Scientist: The target is a Trm112 family protein from Nitrospirota, possibly a single domain, and the binder is a 63-residue minibinder.

Target: MRFGEGLRRAQGGVMAETKDFSGKVNIDQELLAILCCPETKQDVVLANDALIARLNDRIAKRELKNKAGQPVSEKLDGGLIRADKKILYPIREDIPVMLIEEGIPIEGLA

Starting binder: SLSKAERKRLFRRYLRRIVKEKGLPPSKIDEWQDALNAYLDGGVDPSKVMSNADIINAIKLPQ

Where is the site?

Colleague: Mostly on target loops, around Leu35 to Asp43 and Arg92 to Leu99, plus helical residues such as Ile34. The binder meets it mainly with helix 1, helix 3 and the following loop. Every structure and binding effect here is computed, not measured.

Scientist: Is the substitution A58L predicted to be enhancing, neutral or detrimental?

Colleague: Strongly detrimental. In helix 3, Ala58 packs against target Pro38 and Met98 and makes a backbone hydrogen bond with Cys36. Leucine, perhaps too bulky, only grazes target Leu31 in a different pose.

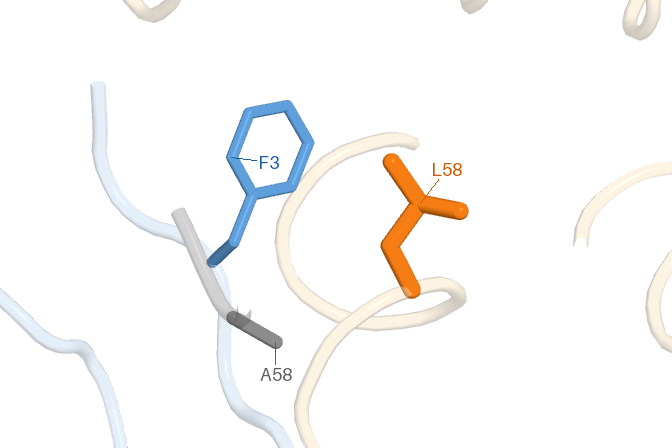
A58L near target Phe3, with the old binder overlaid on the new pose, the old side chain gray, the new one orange and target residues blue. Throughout, dashed lines are the polar contacts of just the one model drawn; the text follows the consensus of the predictions, so the two can differ.

Scientist: How does the mutant with L10W and R17N compare with the baseline?

Colleague: It is predicted to bind far more weakly. In helix 1, Leu10 packs against target Glu30 and Ile34, while Arg17 contacts Glu93 and Ile95. The pose shifts and neither replacement holds a steady contact. Either could be responsible.

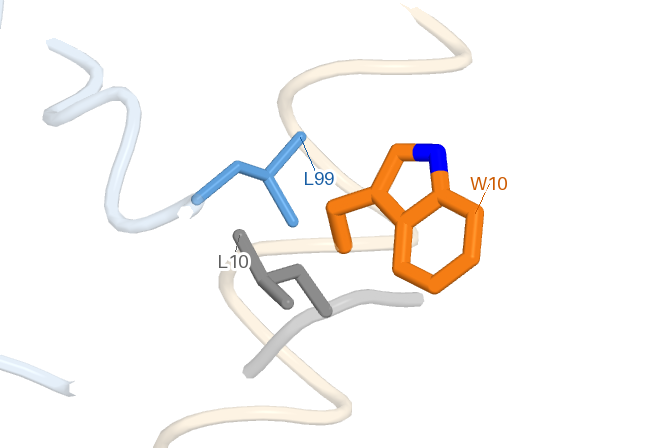
L10W near target Leu99, with the old binder overlaid on the new pose.

Scientist: Which way do N57L and K60S together push predicted binding?

Colleague: Sharply downward. Binder Asn57 rests on target Pro38, and Lys60 lies along target Ile34 to Cys36 and forms a salt bridge with Asp43. No reliable pose emerges, so the two effects can't be separated.

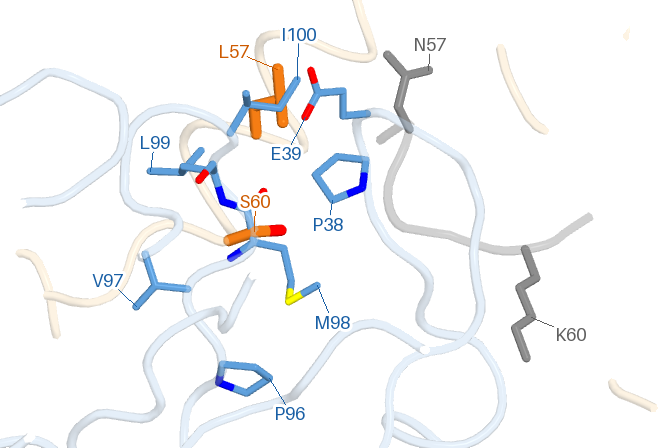
K60S and N57L overlaid on the earlier pose, with target residues including Pro38 and Met98.

Scientist: What does E21Y do to the modelled bound state?

Colleague: It stabilises it. Glu21, in helix 1, sits near the like charge of target Glu74. Tyrosine hydrogen-bonds to that residue and packs against Arg92, Glu93 and Ile95, plausibly trading repulsion for attraction. This becomes the baseline.

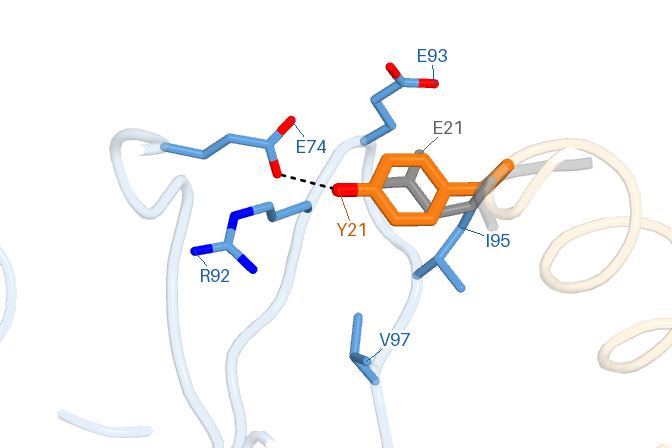
E21Y with target Glu74, Arg92, Glu93 and Ile95.

Scientist: How would you classify R13Y with Y14R?

Colleague: Strongly detrimental, by prediction. Binder Arg13 pairs with target Asp28, while Tyr14 packs against Leu31, Ile95 and Pro96 and hydrogen-bonds to the Pro96 backbone. The mutant has no dependable pose. Arginine may suit that nonpolar patch poorly, but neither substitution is isolated.

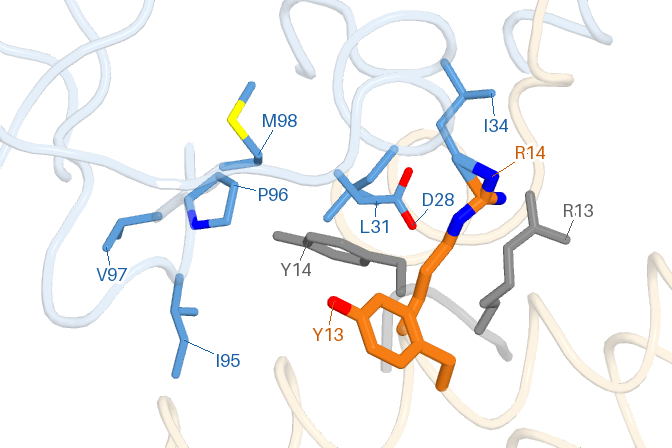
Y14R and R13Y with target residues including Asp28, Leu31 and Pro96.

Scientist: How does A58L bind in the Tyr21 baseline?

Colleague: More weakly than the baseline, the prediction says. Leucine keeps alanine's bond to target Cys36 and touches Leu35 and Met98, but binder Asp54 and Ile55 lose contacts around target Leu99. The extra bulk may displace helix 3.

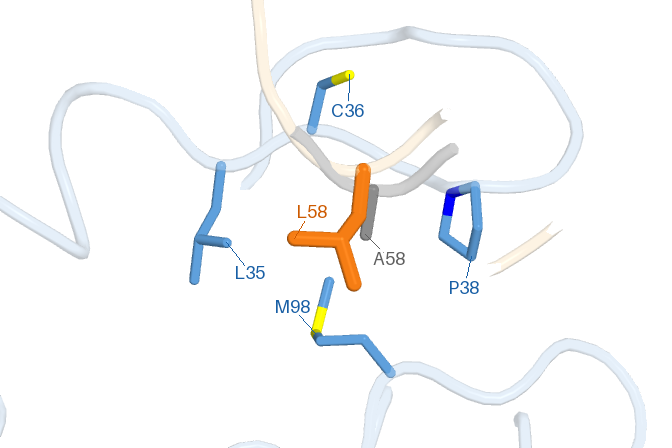
A58L with target Leu35, Cys36, Pro38 and Met98.

Scientist: In which direction does N57S move predicted binding?

Colleague: Downward. Like asparagine, serine touches target Pro38 and bonds through its backbone to Lys41, so the contacts don't explain the loss.

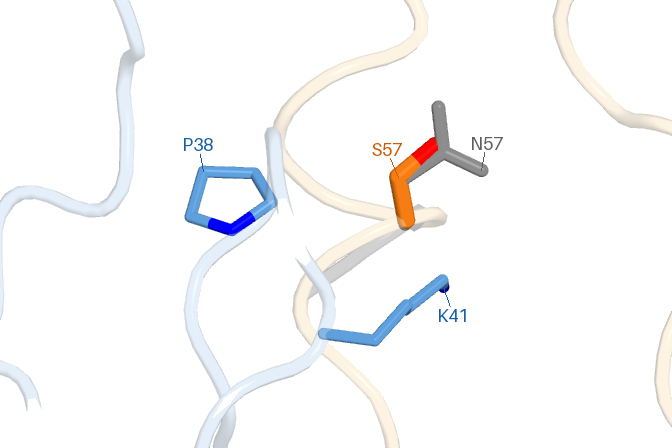
N57S with target Pro38 and Lys41.

Scientist: How does Y39F affect the bound state?

Colleague: It is predicted to be essentially unaltered. Tyr39, in helix 2, only brushes target Lys41, and phenylalanine makes no lasting contact. The hydroxyl seems dispensable here, though the baseline keeps it.

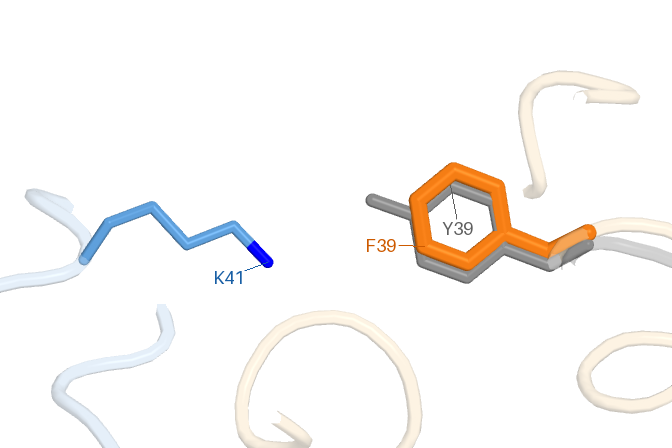
Y39F with target Lys41.

Scientist: Is R13K enhancing, neutral or detrimental?

Colleague: Neutral, as modelled. Lysine keeps the positive charge and the salt bridge to target Asp28. Arg13 stays.

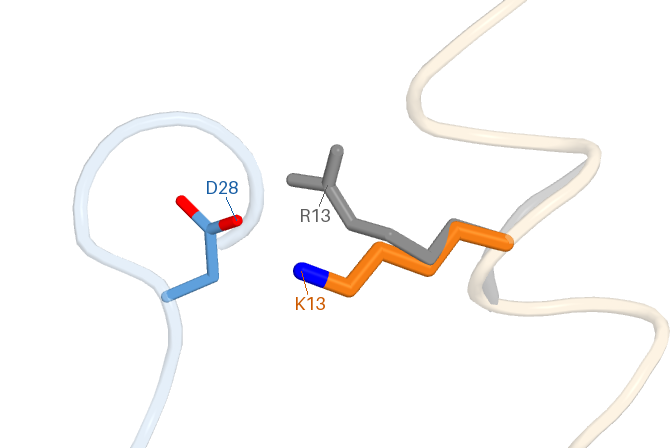
R13K with target Asp28.

Scientist: How does the K22E mutant compare?

Colleague: It is predicted to bind more tightly and becomes the baseline. Lys22, in helix 1, pairs with target Glu102. Glutamate instead pairs with Arg2 and Arg8 near the target's N-terminus, and target Phe3 settles against binder Ile18, Glu22, Trp32 and Ile55. Engaging that segment may explain the gain.

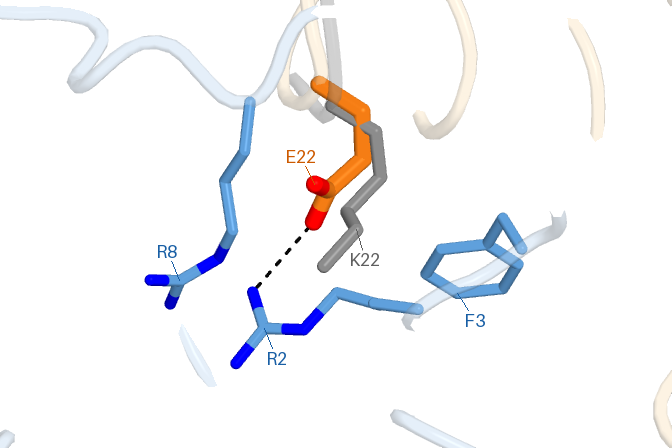
K22E with target Arg2, Phe3 and Arg8, the old binder overlaid on the new pose.

Scientist: Where do W32F and A58W take predicted binding?

Colleague: Far downward. In helix 2, Phe32 loses tryptophan's contact with target Phe3. Binder Trp58 adds target Leu31 and Leu35 to alanine's partners, but Glu22 loses target Arg2. Crowding at 58 would fit the leucine results, although either substitution could contribute.

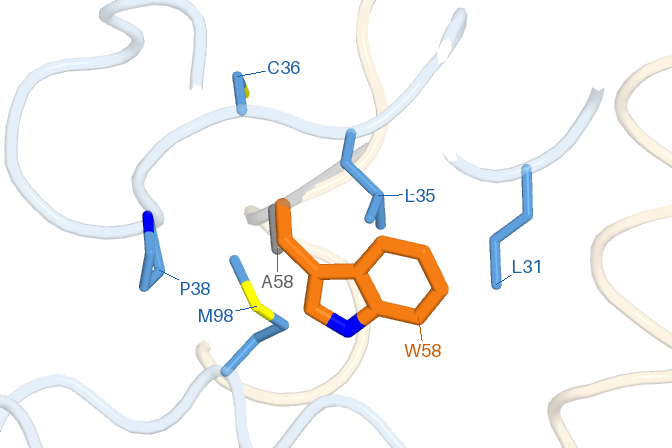
A58W with target Leu31, Leu35, Cys36, Pro38 and Met98.

Scientist: What is the impact of I18F on the bound state?

Colleague: Little or none is predicted. In helix 1, isoleucine touches target Phe3, whereas phenylalanine packs against Ile95, Val97 and Leu99. Other contacts with the target's N-terminus disappear, so gains and losses may cancel. The baseline stays.

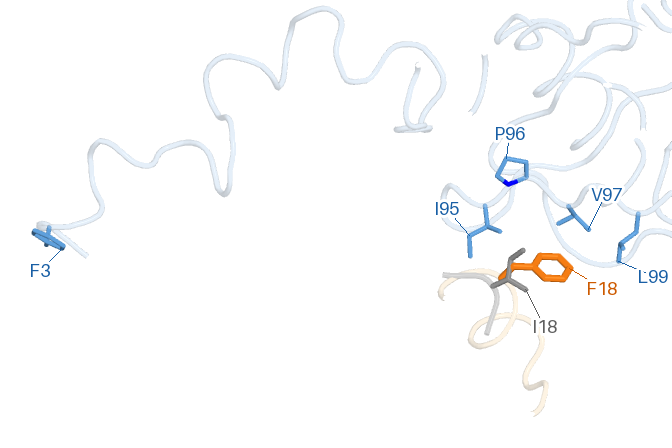
I18F with target Phe3, Ile95, Val97 and Leu99.

Scientist: How would you class the predicted effect of K60R?

Colleague: Detrimental. Arginine keeps the salt bridge to target Asp43 and adds a hydrogen bond to the Leu35 backbone, but loses lysine's packing against Leu35 and Cys36. Shape apparently matters alongside charge.

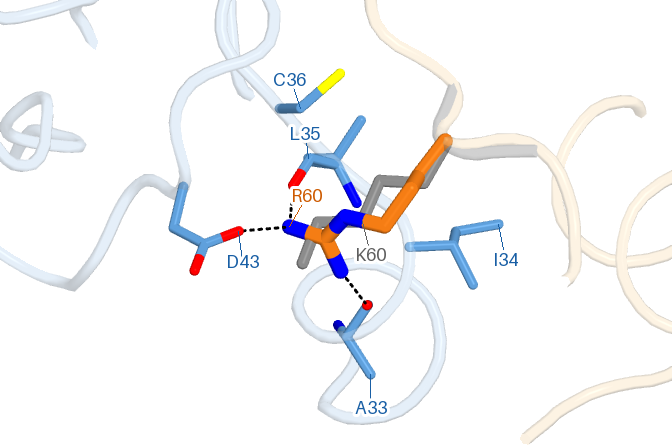
K60R with target Ala33 to Cys36 and Asp43.

Scientist: How does R7E bind relative to the baseline?

Colleague: Much more weakly, by prediction. Arg7, in helix 1, packs against target Ile34. Glutamate hardly reaches it, and binder Leu2 loses it too. A shorter, acidic side chain probably covers that nonpolar residue poorly.

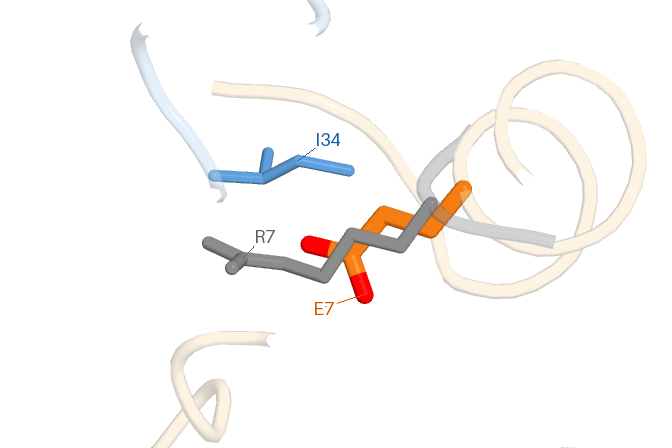
R7E with target Ile34.

Scientist: Which way do R13I and I55L push predicted binding?

Colleague: It stays about level, and neither is kept. Binder Ile13 gives up the bridge to target Asp28, while position 55 moves from target Phe3 to Met98 and Leu99. That bridge seems optional, though a new one from binder Arg9 to target Glu30 may compensate.

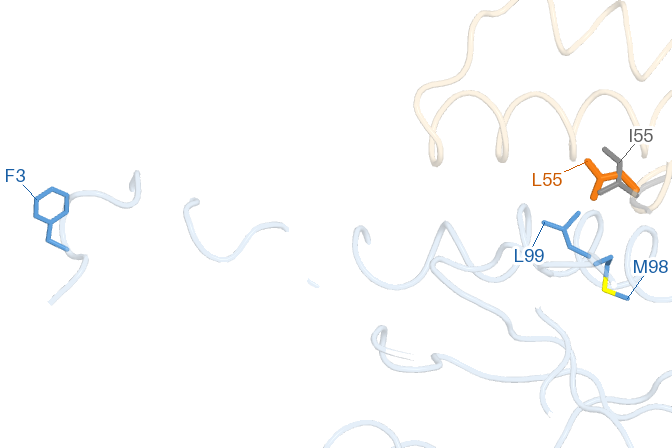
I55L with target Phe3, Met98 and Leu99.

Scientist: How would you characterise L10E in the bound state?

Colleague: As greatly destabilising in the prediction. Leucine packs against target Glu30 and Ile34, while glutamate ends up by Leu99 in another pose. A negative charge is probably unwelcome beside an acidic residue and a nonpolar one.

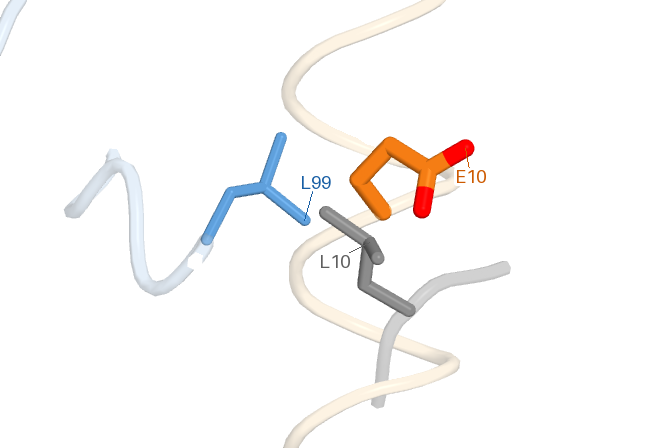
L10E near target Leu99, with the old binder overlaid on the new pose.

Scientist: Are I18F and N57L together enhancing, neutral or detrimental?

Colleague: Predicted to be enhancing, and both enter the baseline. Binder Phe18 leaves target Phe3 for Ile95 and Leu99, while Leu57 keeps asparagine's contacts with Pro38 and Lys41. Since I18F alone is neutral, the gain points to N57L or the combination. Leucine may suit the nonpolar proline ring better, which also casts suspicion on K60S in the earlier pair.

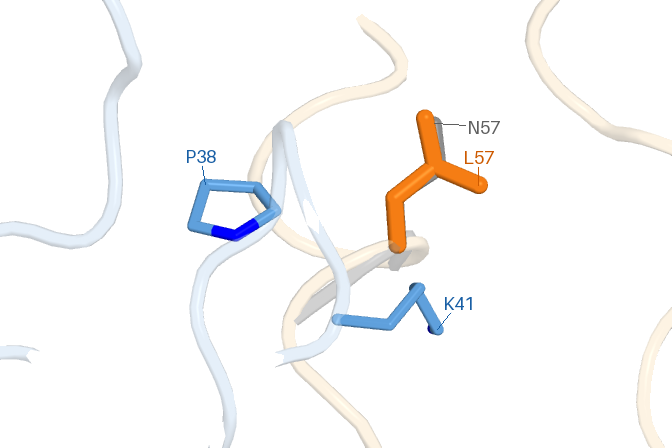
N57L with target Pro38 and Lys41.

Scientist: How does the mutant with F18W and K60W compare?

Colleague: It is expected to bind far more weakly. Binder Trp18 keeps phenylalanine's partners and adds target Val97, but Trp60 loses the Asp43 salt bridge, the Ala33 hydrogen bond and the Leu35 packing. Position 60 is the likelier cause, though it isn't isolated.

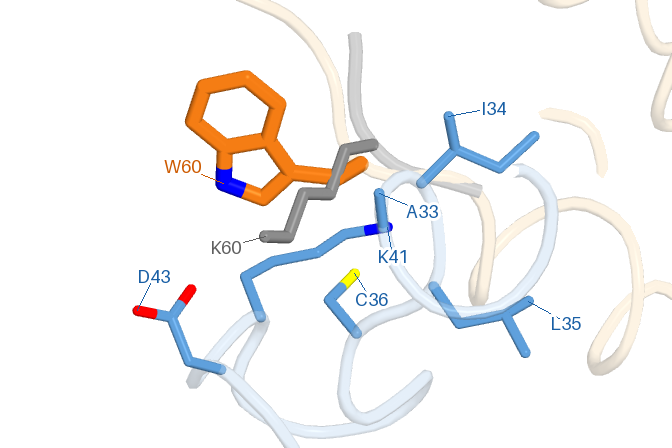
K60W with target Ala33 to Cys36, Lys41 and Asp43.

Scientist: In which direction does L10H push predicted binding?

Colleague: Downward. Histidine still touches target Glu30 but loses Ile34, which probably prefers leucine's nonpolar branch.

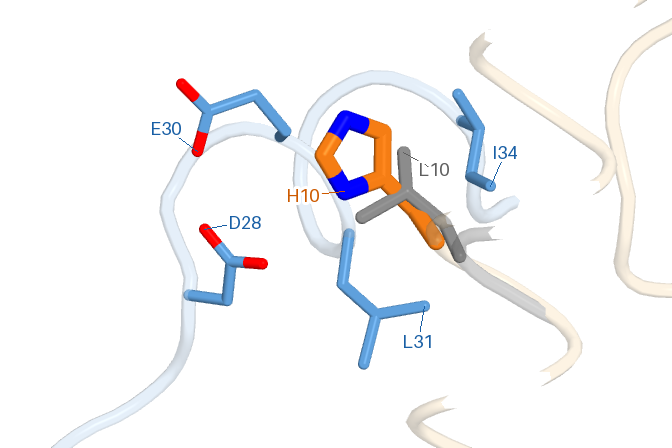
L10H with target Asp28, Glu30, Leu31 and Ile34.

Scientist: Which design is best overall?

Colleague: The one carrying I18F, E21Y, K22E and N57L. It has a confidently modelled interface and is predicted to bind far better than the start.

Its sequence is: SLSKAERKRLFRRYLRRFVKYEGLPPSKIDEWQDALNAYLDGGVDPSKVMSNADIILAIKLPQ

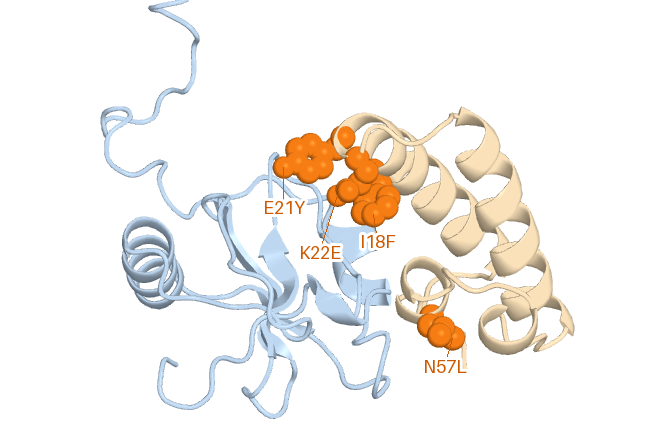
The final complex, with the target pale blue, the binder pale orange and side chains that differ from the start as orange spheres.

Scientist: So what does this target want from a binder?

Colleague: The predictions favor covering two nonpolar patches. At target Ile34, that means binder Leu10, the long side chain of Arg7, and Lys60, which also reaches target Asp43. Around target Ile95 to Leu99, it means binder Tyr14, a hydrophobic residue at 18, and Tyr21, which also bonds to target Glu74. Near target Pro38, they favor leucine at 57 and a small alanine at 58. Glutamate is favored at 22, though its N-terminal contacts don't persist in the final model, and positions 13 and 39 look tolerant.

They disfavor acidic residues at binder positions 7, 10 and 21, histidine at 10, serine at 57, bulk at 58 and replacing Lys60, even with arginine.